# Designing a helical binder for a DUF4231 protein

The target is a DUF4231 domain-containing protein, and the sequence used here may be just one domain of it.

Target sequence: MKWGIRNKKKQLNKFENKKVNISDDKKKKQQDKLLKLYKQRKEANWYAANALIAAAITIPIGALMTTSYNNTIAKAGEALITSSGLAAATAGAYAGQSISLKNEQKRLQARYGHSLDESNMKYHPLKGTISYGQKGK

Its binding site is almost entirely helical. It runs from the target's loop residue Asn70, past Leu80, Ser83 and Leu86, to Tyr94 and Gln97, with Tyr47, Ala54 and Ile61 alongside. The binder, an 87-residue miniprotein, meets this surface with two helices.

Starting binder sequence: SKEEIQRLYDKIAPLSFRAQGYPARIIGLLFRYLRVAATARSDADMEELKRINDQINATTKDLVANVAIFAQTLDQLGQAQAEEAAQ

Predicted structure:
Amino acid sequence: MKWGIRNKKKQLNKFENKKVNISDDKKKKQQDKLLKLYKQRKEANWYAANALIAAAITIPIGALMTTSYNNTIAKAGEALITSSGLAAATAGAYAGQSISLKNEQKRLQARYGHSLDESNMKYHPLKGTISYGQKGK
Amino acid sequence: SKEEIQRLYDKIAPLSFRAQGYPARIIGLLFRYLRVAATARSDADMEELKRINDQINATTKDLVANVAIFAQTLDQLGQAQAEEAAQ
């Protein structure tokens, strides 16, 4: 009698644990998707900033080089200006990508019914990693 | 498709970094060229100027080749974005 009751309870607990594990697994996959979008968005912002900084430094130097009587230096200056123009266009493209990824994250958060808590997150572009704050670990 | 757009962004990243590295090298070579040119008097100085000039020319060719691929890839990205927006 006592053994039979214990078996029923064990069987019921196994079913409940399996159901809970499936739900936790689904939510984890959804959070991983949100985290991927967050990382991609921050990476895009990093690339946009770098492209703008590079263009801002390179354009004035390239412009001066194009006035050189040395044809090699003048042609190099033209190439620097052209490359800087593409870098600026790329910064615009990455800014657009960042906005698109933010909107996609918002859409998925609404669909999933939960969100990524970004307040404790910091993206580390050189390592490609995310660190978390110390709040309530 | 959104997957194609992301693939093109992944392709652009290394092209963009090369587009920063070649200009930095050319600018460094330019400063060295100008420094030697300011005090050049010997045959050895003139040989050094020629060597630096050849390096600037070679690096400029590499930059131009990279710029061509980069511009083509940005054009492909623009086309993919327009196609996605039309859907």

All structures and binding effects here are computed, and only experiments could confirm them. Every mutation is in the binder, and each variant is built from and compared with the current lead, the best design so far.

## The two ends of the site

Is Tyr33 to Leu positive, negative or neutral for affinity? Strongly negative, by prediction. In the starting design, Tyr33 hydrogen-bonds to target Asn70 and rests against target Ile73. Leucine is shorter and cannot make that bond, which may be why the variant cannot be placed reliably on the target.

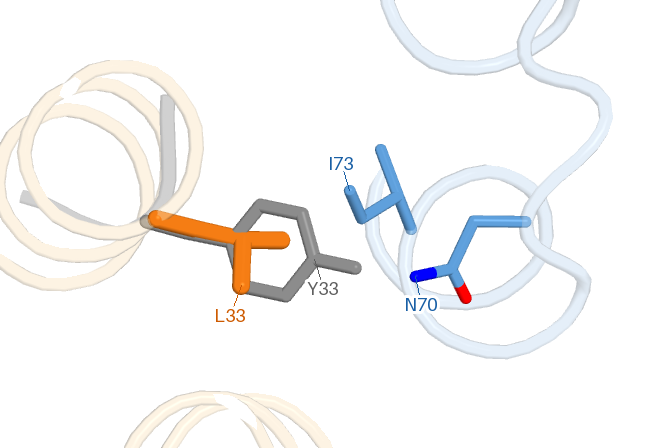
Tyr33 to Leu, overlaid on the earlier design's pose near target Asn70 and Ile73, with the old side chain gray, the new one orange and target residues blue. Dashes in these pictures mark polar contacts in a single prediction; the text goes by what most predictions agree on, which may be fewer bonds.

Does the Tyr9 to Phe variant hold the target more tightly? In the model, yes, and it becomes the current lead. The ring still lies against target Ala93, Tyr94 and Gln97, but the hydrogen bond to the Ala93 backbone is gone. Perhaps that bond never repays the cost of taking the hydroxyl out of water.

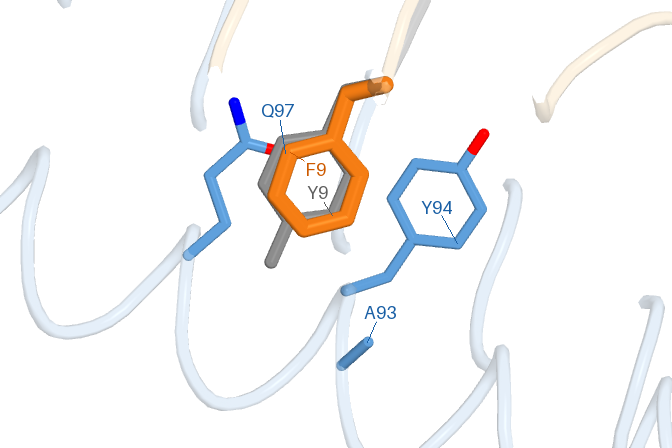
Tyr9 to Phe beside target Ala93, Tyr94 and Gln97.

Briefly, what do Gln6 to Leu and Asn53 to Thr together do to binding? They are predicted to impair it severely. Leu6 gives up a hydrogen bond to target Gln97. Thr53 still touches target Thr72 but loses the bonds to it and to target Asn70. Elsewhere, binder Gln20 leaves target Ala54, and binder Leu63 leaves target Leu80. Polar links vanish at both ends of the site, so neither mutation can be blamed alone.

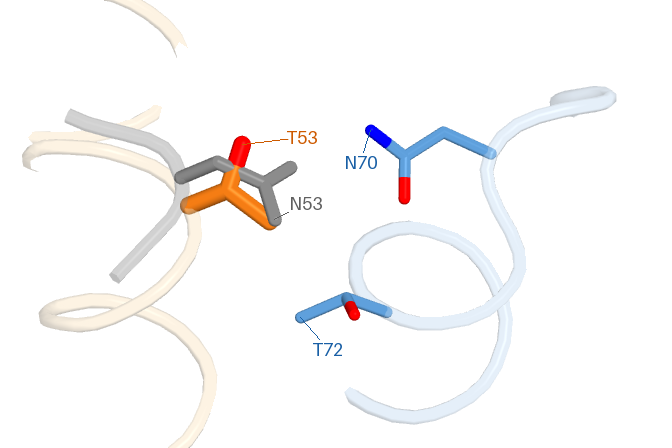
Asn53 to Thr beside target Asn70 and Thr72.

## Along the two binder helices

How should Val67 to Ala affect complex formation? The prediction is that it disfavours it. Valine sits against target Ser83 and Leu86, whereas alanine only grazes Leu86, and binder Leu63 also loses touch with target Leu80. The smaller side chain probably leaves this spot underfilled.

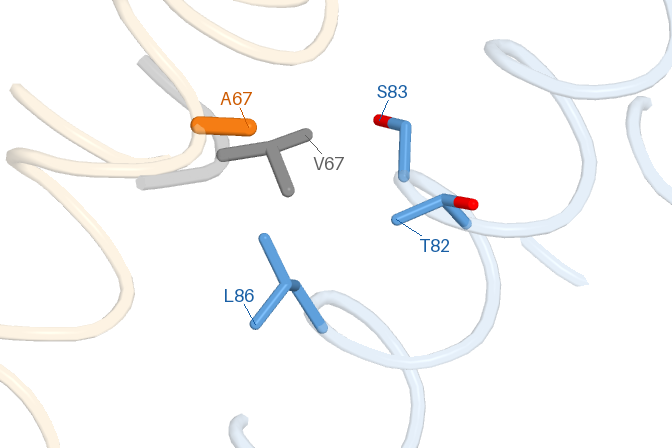
Val67 to Ala beside target Thr82, Ser83 and Leu86.

Would a variant with Ser16 to Asn and Tyr33 to Ser be preferred over the current lead? No, the lead is expected to bind far better. Position 16 only brushes the target with either residue. Ser33 keeps neither of tyrosine's contacts, and binder Phe70 loses target Thr90. Given the leucine result, losing Tyr33 is the likelier cause: serine has a hydroxyl but little reach.

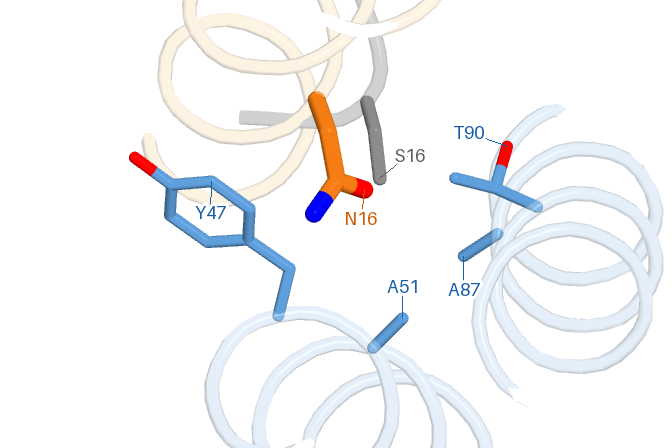
Ser16 to Asn beside target Tyr47, Ala51, Ala87 and Thr90.

How does Asn53 to Gln rate for affinity? Very negative, most likely, going by the model. Glutamine keeps the hydrogen bond to target Asn70 and still touches target Thr72, but no longer bonds to it. More distant contacts with target Leu80, Ser83 and Leu86 also drop away, suggesting that one extra carbon shifts how the binder sits.

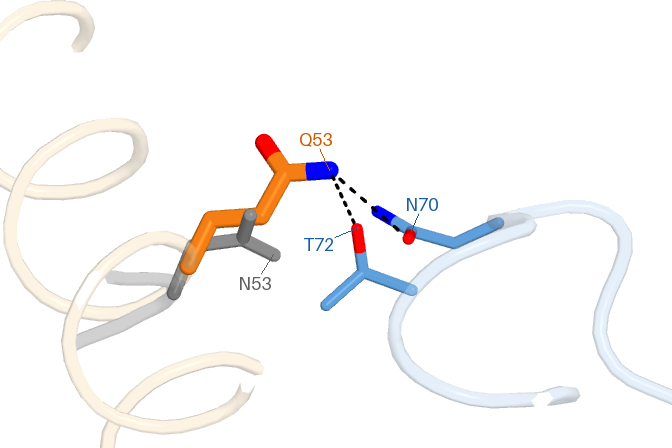
Asn53 to Gln beside target Asn70 and Thr72.

Does Leu63 to Gln tighten the binder's grip? Seemingly not; the modelled grip loosens greatly. Leucine nestles against target Ala79, Leu80 and Ser83. Glutamine gains a hydrogen bond to Ser83 but loses Leu80, and one bond is probably poor compensation for putting an amide in a largely nonpolar patch.

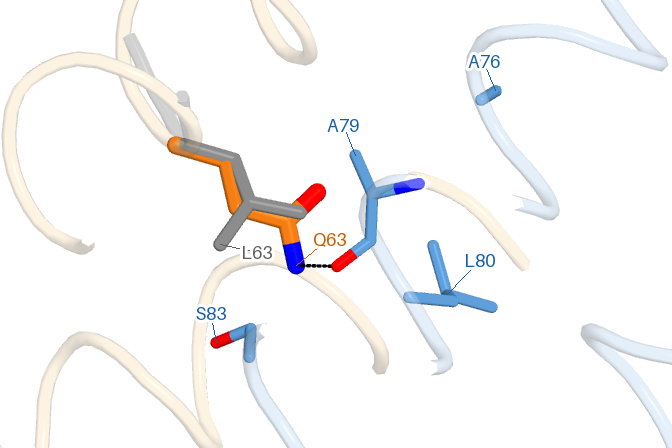
Leu63 to Gln beside target Ala76, Ala79, Leu80 and Ser83.

In short, what do Asn57 to Phe and Phe70 to Met mean for binding? No real effect is predicted, so the lead stays. Position 57 hardly reaches target Thr72 before or after. Met70 keeps target Leu86 but loses Thr90, and binder Ala19 loses its backbone hydrogen bond to target Ser83. A flexible nonpolar side chain seems an adequate substitute at 70, unless the two mutations offset each other.

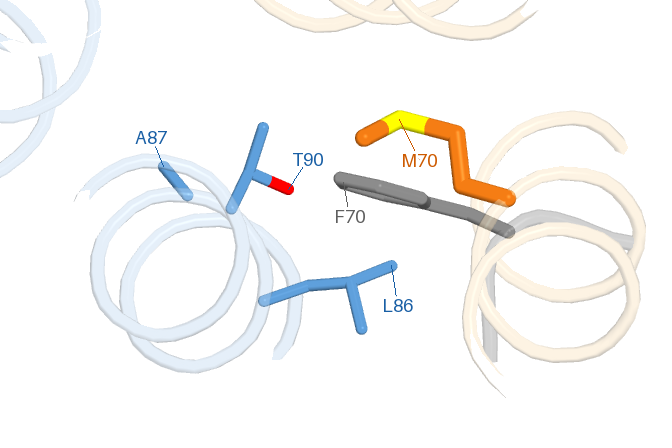
Phe70 to Met beside target Leu86, Ala87 and Thr90.

What do Gln20 to Asp and Ile27 to Leu do to complex formation? It is predicted to be strongly disfavoured. Gln20 lies against target Ala54, while the shorter, charged aspartate finds no lasting partner. Leu27 keeps target Ile61 but loses Leu80. The binder's hydrogen bonds from Gln6 and Ala19 also disappear. Either mutation, or both, could be responsible.

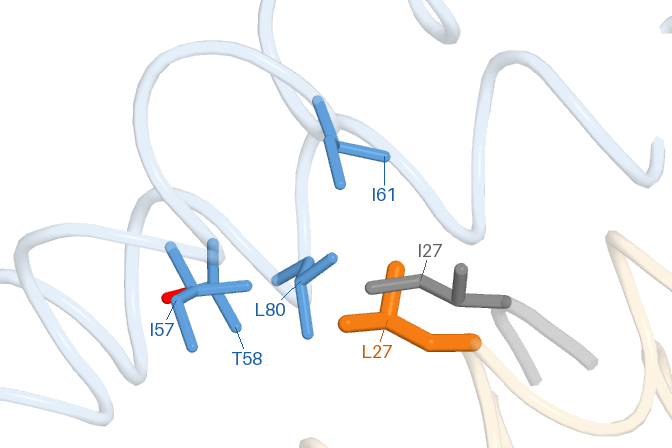
Ile27 to Leu beside target Ile57, Thr58, Ile61 and Leu80.

Is a variant with Ala19 to Gly and Leu30 to Gln preferable to the current lead? No, the computation favours the lead by a wide margin, and gives the variant no dependable bound position. In the lead, the Ala19 backbone bonds to target Ser83, and Leu30 covers target Met65 and Ile73. Glycine tends to destabilise helices and glutamine is a poor match for greasy neighbours, so both are plausible causes.

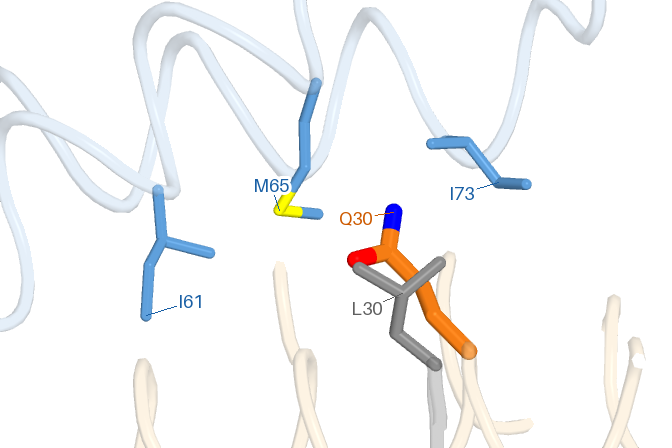
Leu30 to Gln, overlaid on the earlier design's pose near target Ile61, Met65 and Ile73.

## Facing the target helix from Thr72 to Thr90

Is Val67 to Asn a gain, a loss or neither for affinity? A predicted gain, and this variant becomes the current lead. Asparagine keeps valine's contacts with target Ser83 and Leu86, adds Thr82 and hydrogen-bonds to the target's Ala79 backbone. These additions apparently outweigh the contacts that binder Ala19 and Leu63 lose with Ser83. Binder Lys2 also no longer sits near the like-charged target Arg107, which may help.

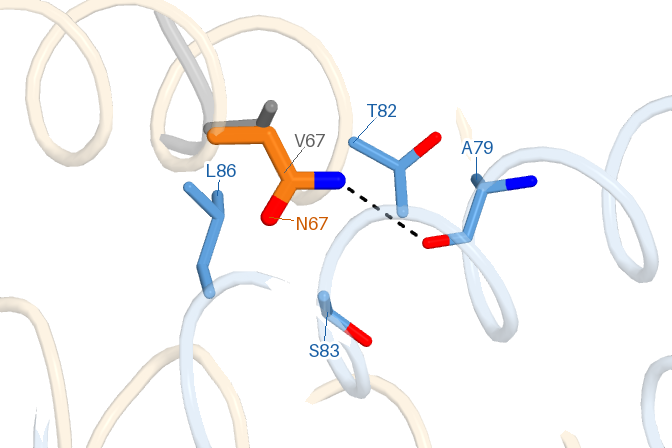
Val67 to Asn beside target Ala79, Thr82, Ser83 and Leu86.

With Pro23 to His and Leu30 to Ile, does the binder hold on more tightly? Seemingly not; its computed grip stays similar and the lead is unchanged. His23 keeps proline's contact with target Leu80, reaches Thr58 and bonds to Ser83, while Ile30 preserves leucine's contacts. Binder Gln20 and Ala71 gain contacts with target Asn50 and Leu86, but binder Tyr33 and Phe70 lose target Ile73 and Thr90. The gains and losses may cancel.

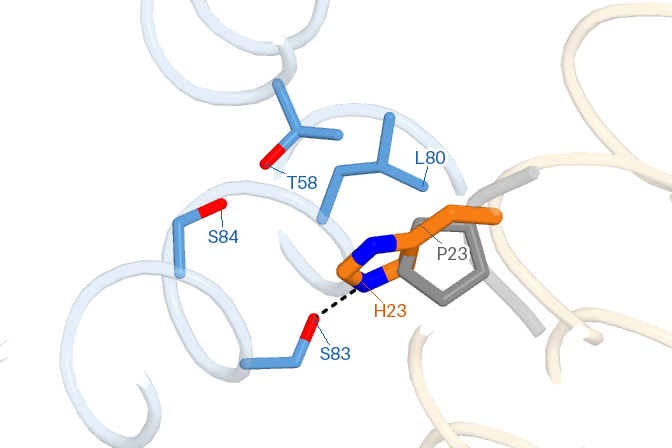
Pro23 to His beside target Thr58, Leu80, Ser83 and Ser84.

Briefly, what of Asn57 to Arg and binding? Essentially no effect is expected, and the mutation is not kept. Like asparagine and phenylalanine, arginine only skims target Thr72, so its charge seems to have little to act on.

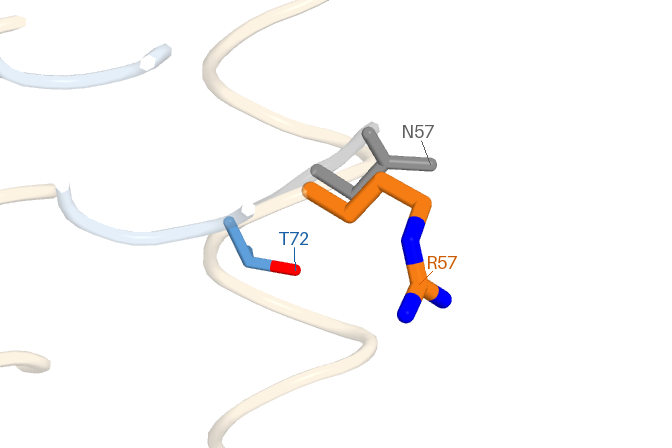
Asn57 to Arg beside target Thr72.

What is the outlook for complex formation with Pro23 to Glu and Phe70 to Tyr? It is predicted to be favoured, and both mutations enter the current lead. Glu23 keeps target Leu80, adds Thr58 and hydrogen-bonds to Ser83. Tyr70 stays against target Leu86 and turns a simple contact with Thr90 into a hydrogen bond. Binder Gln20 again bonds to target Asn50, and binder Ala71 meets target Leu86. Adding polar bonds while retaining nonpolar contact may explain the gain, but the credit cannot be divided.

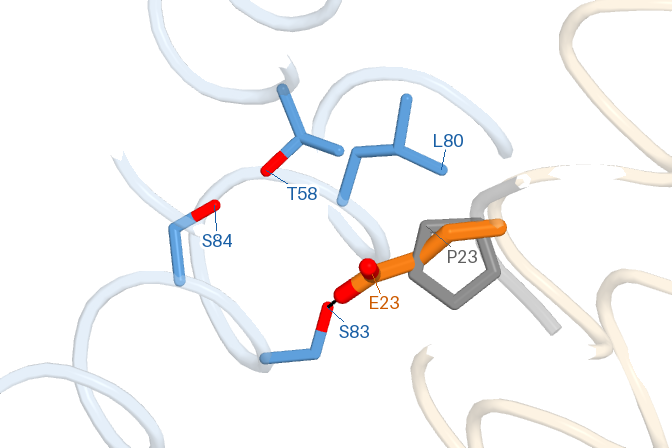
Pro23 to Glu beside target Thr58, Leu80, Ser83 and Ser84.

Would Asn67 to Ala with Tyr70 to Leu engage the target better than the current lead? No; neither design is predicted to have the edge, so the lead stays. Both positions lose their hydrogen bonds and now only graze the target, and binder Leu74 leaves target Leu86. Meanwhile, binder Ile12 and Ala13 gain contacts with target Tyr94, and binder Leu63 regains target Ser83. That may compensate, though the contacts do not fully explain why alanine is tolerated here when it was not before.

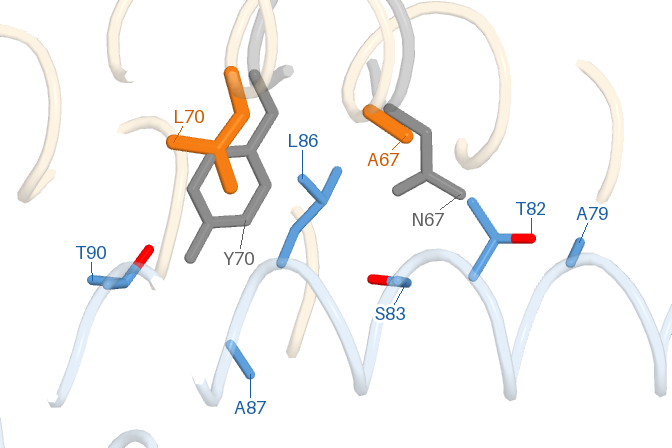
Asn67 to Ala and Tyr70 to Leu beside target Ala79, Thr82, Ser83, Leu86, Ala87 and Thr90.

Is Asn67 to Gln positive, negative or neutral for affinity? Most likely neutral, by prediction, so asparagine stays. Glutamine keeps the bond to the target's Ala79 backbone and adds one to Ser83, against which binder Glu23 now also rests. However, binder Ile26 and Leu63 lose target Leu80, and binder Ala71 loses target Leu86, possibly offsetting the gain.

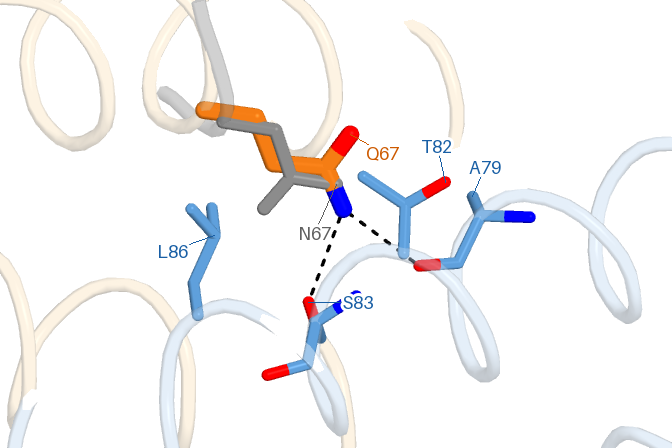
Asn67 to Gln beside target Ala79, Thr82, Ser83 and Leu86.

Does the Ala71 to Glu variant grip more firmly? Apparently not; its modelled hold is much the same, and it is not kept. Both residues touch target Leu86, and the new carboxylate gains no bonding partner on the target.

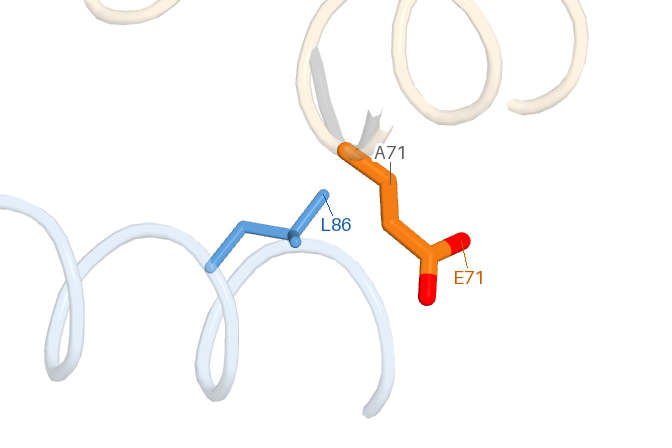
Ala71 to Glu beside target Leu86.

## What this target wants from a binder

The best design carries Tyr9 to Phe, Pro23 to Glu, Val67 to Asn and Phe70 to Tyr. It is predicted to bind far better than the starting design, with a confidently modelled interface.

Final binder sequence: SKEEIQRLFDKIAPLSFRAQGYEARIIGLLFRYLRVAATARSDADMEELKRINDQINATTKDLVANNAIYAQTLDQLGQAQAEEAAQ

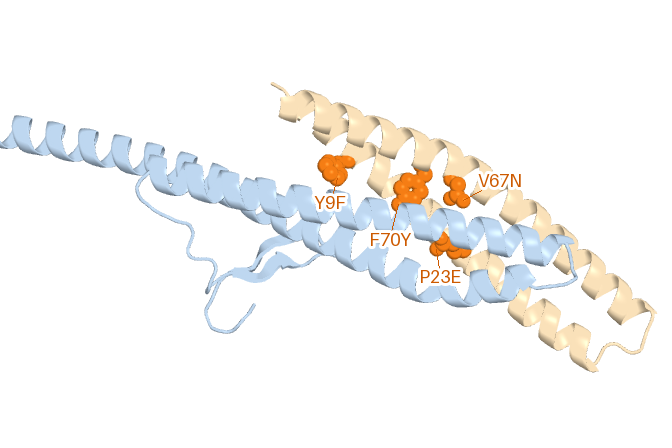
The final complex, with the target pale blue, the binder pale orange and the side chains that differ from the start as orange spheres.

The predictions favour a nonpolar strip of binder Ile26, Ile27, Leu30 and Leu63 across target Ile61, Met65, Ile73 and Leu80. At one end, they favour binder Tyr33 and Asn53, which hydrogen-bond to the target around Asn70. At the other, they prefer phenylalanine to tyrosine at binder position 9, against target Tyr94.

In between, they favour polar side chains that bond while staying in close contact. An amide at binder position 67 reaches the target's Ala79 backbone, and binder Glu23 and Tyr70, favoured as a pair, reach target Ser83 and Thr90. Positions 67 and 70 nevertheless allow alternatives, and 57 and 71 tolerate the changes tried.

The predictions argue against shrinking binder Tyr33, lengthening Asn53 or putting glutamine at 63. With less certainty, because they come only in pairs, they also warn against Leu6, Gly19, Asp20, Leu27, Gln30 and Thr53 in the binder. An extra hydrogen bond is no guarantee of better predicted binding, especially when it costs contact with target Leu80.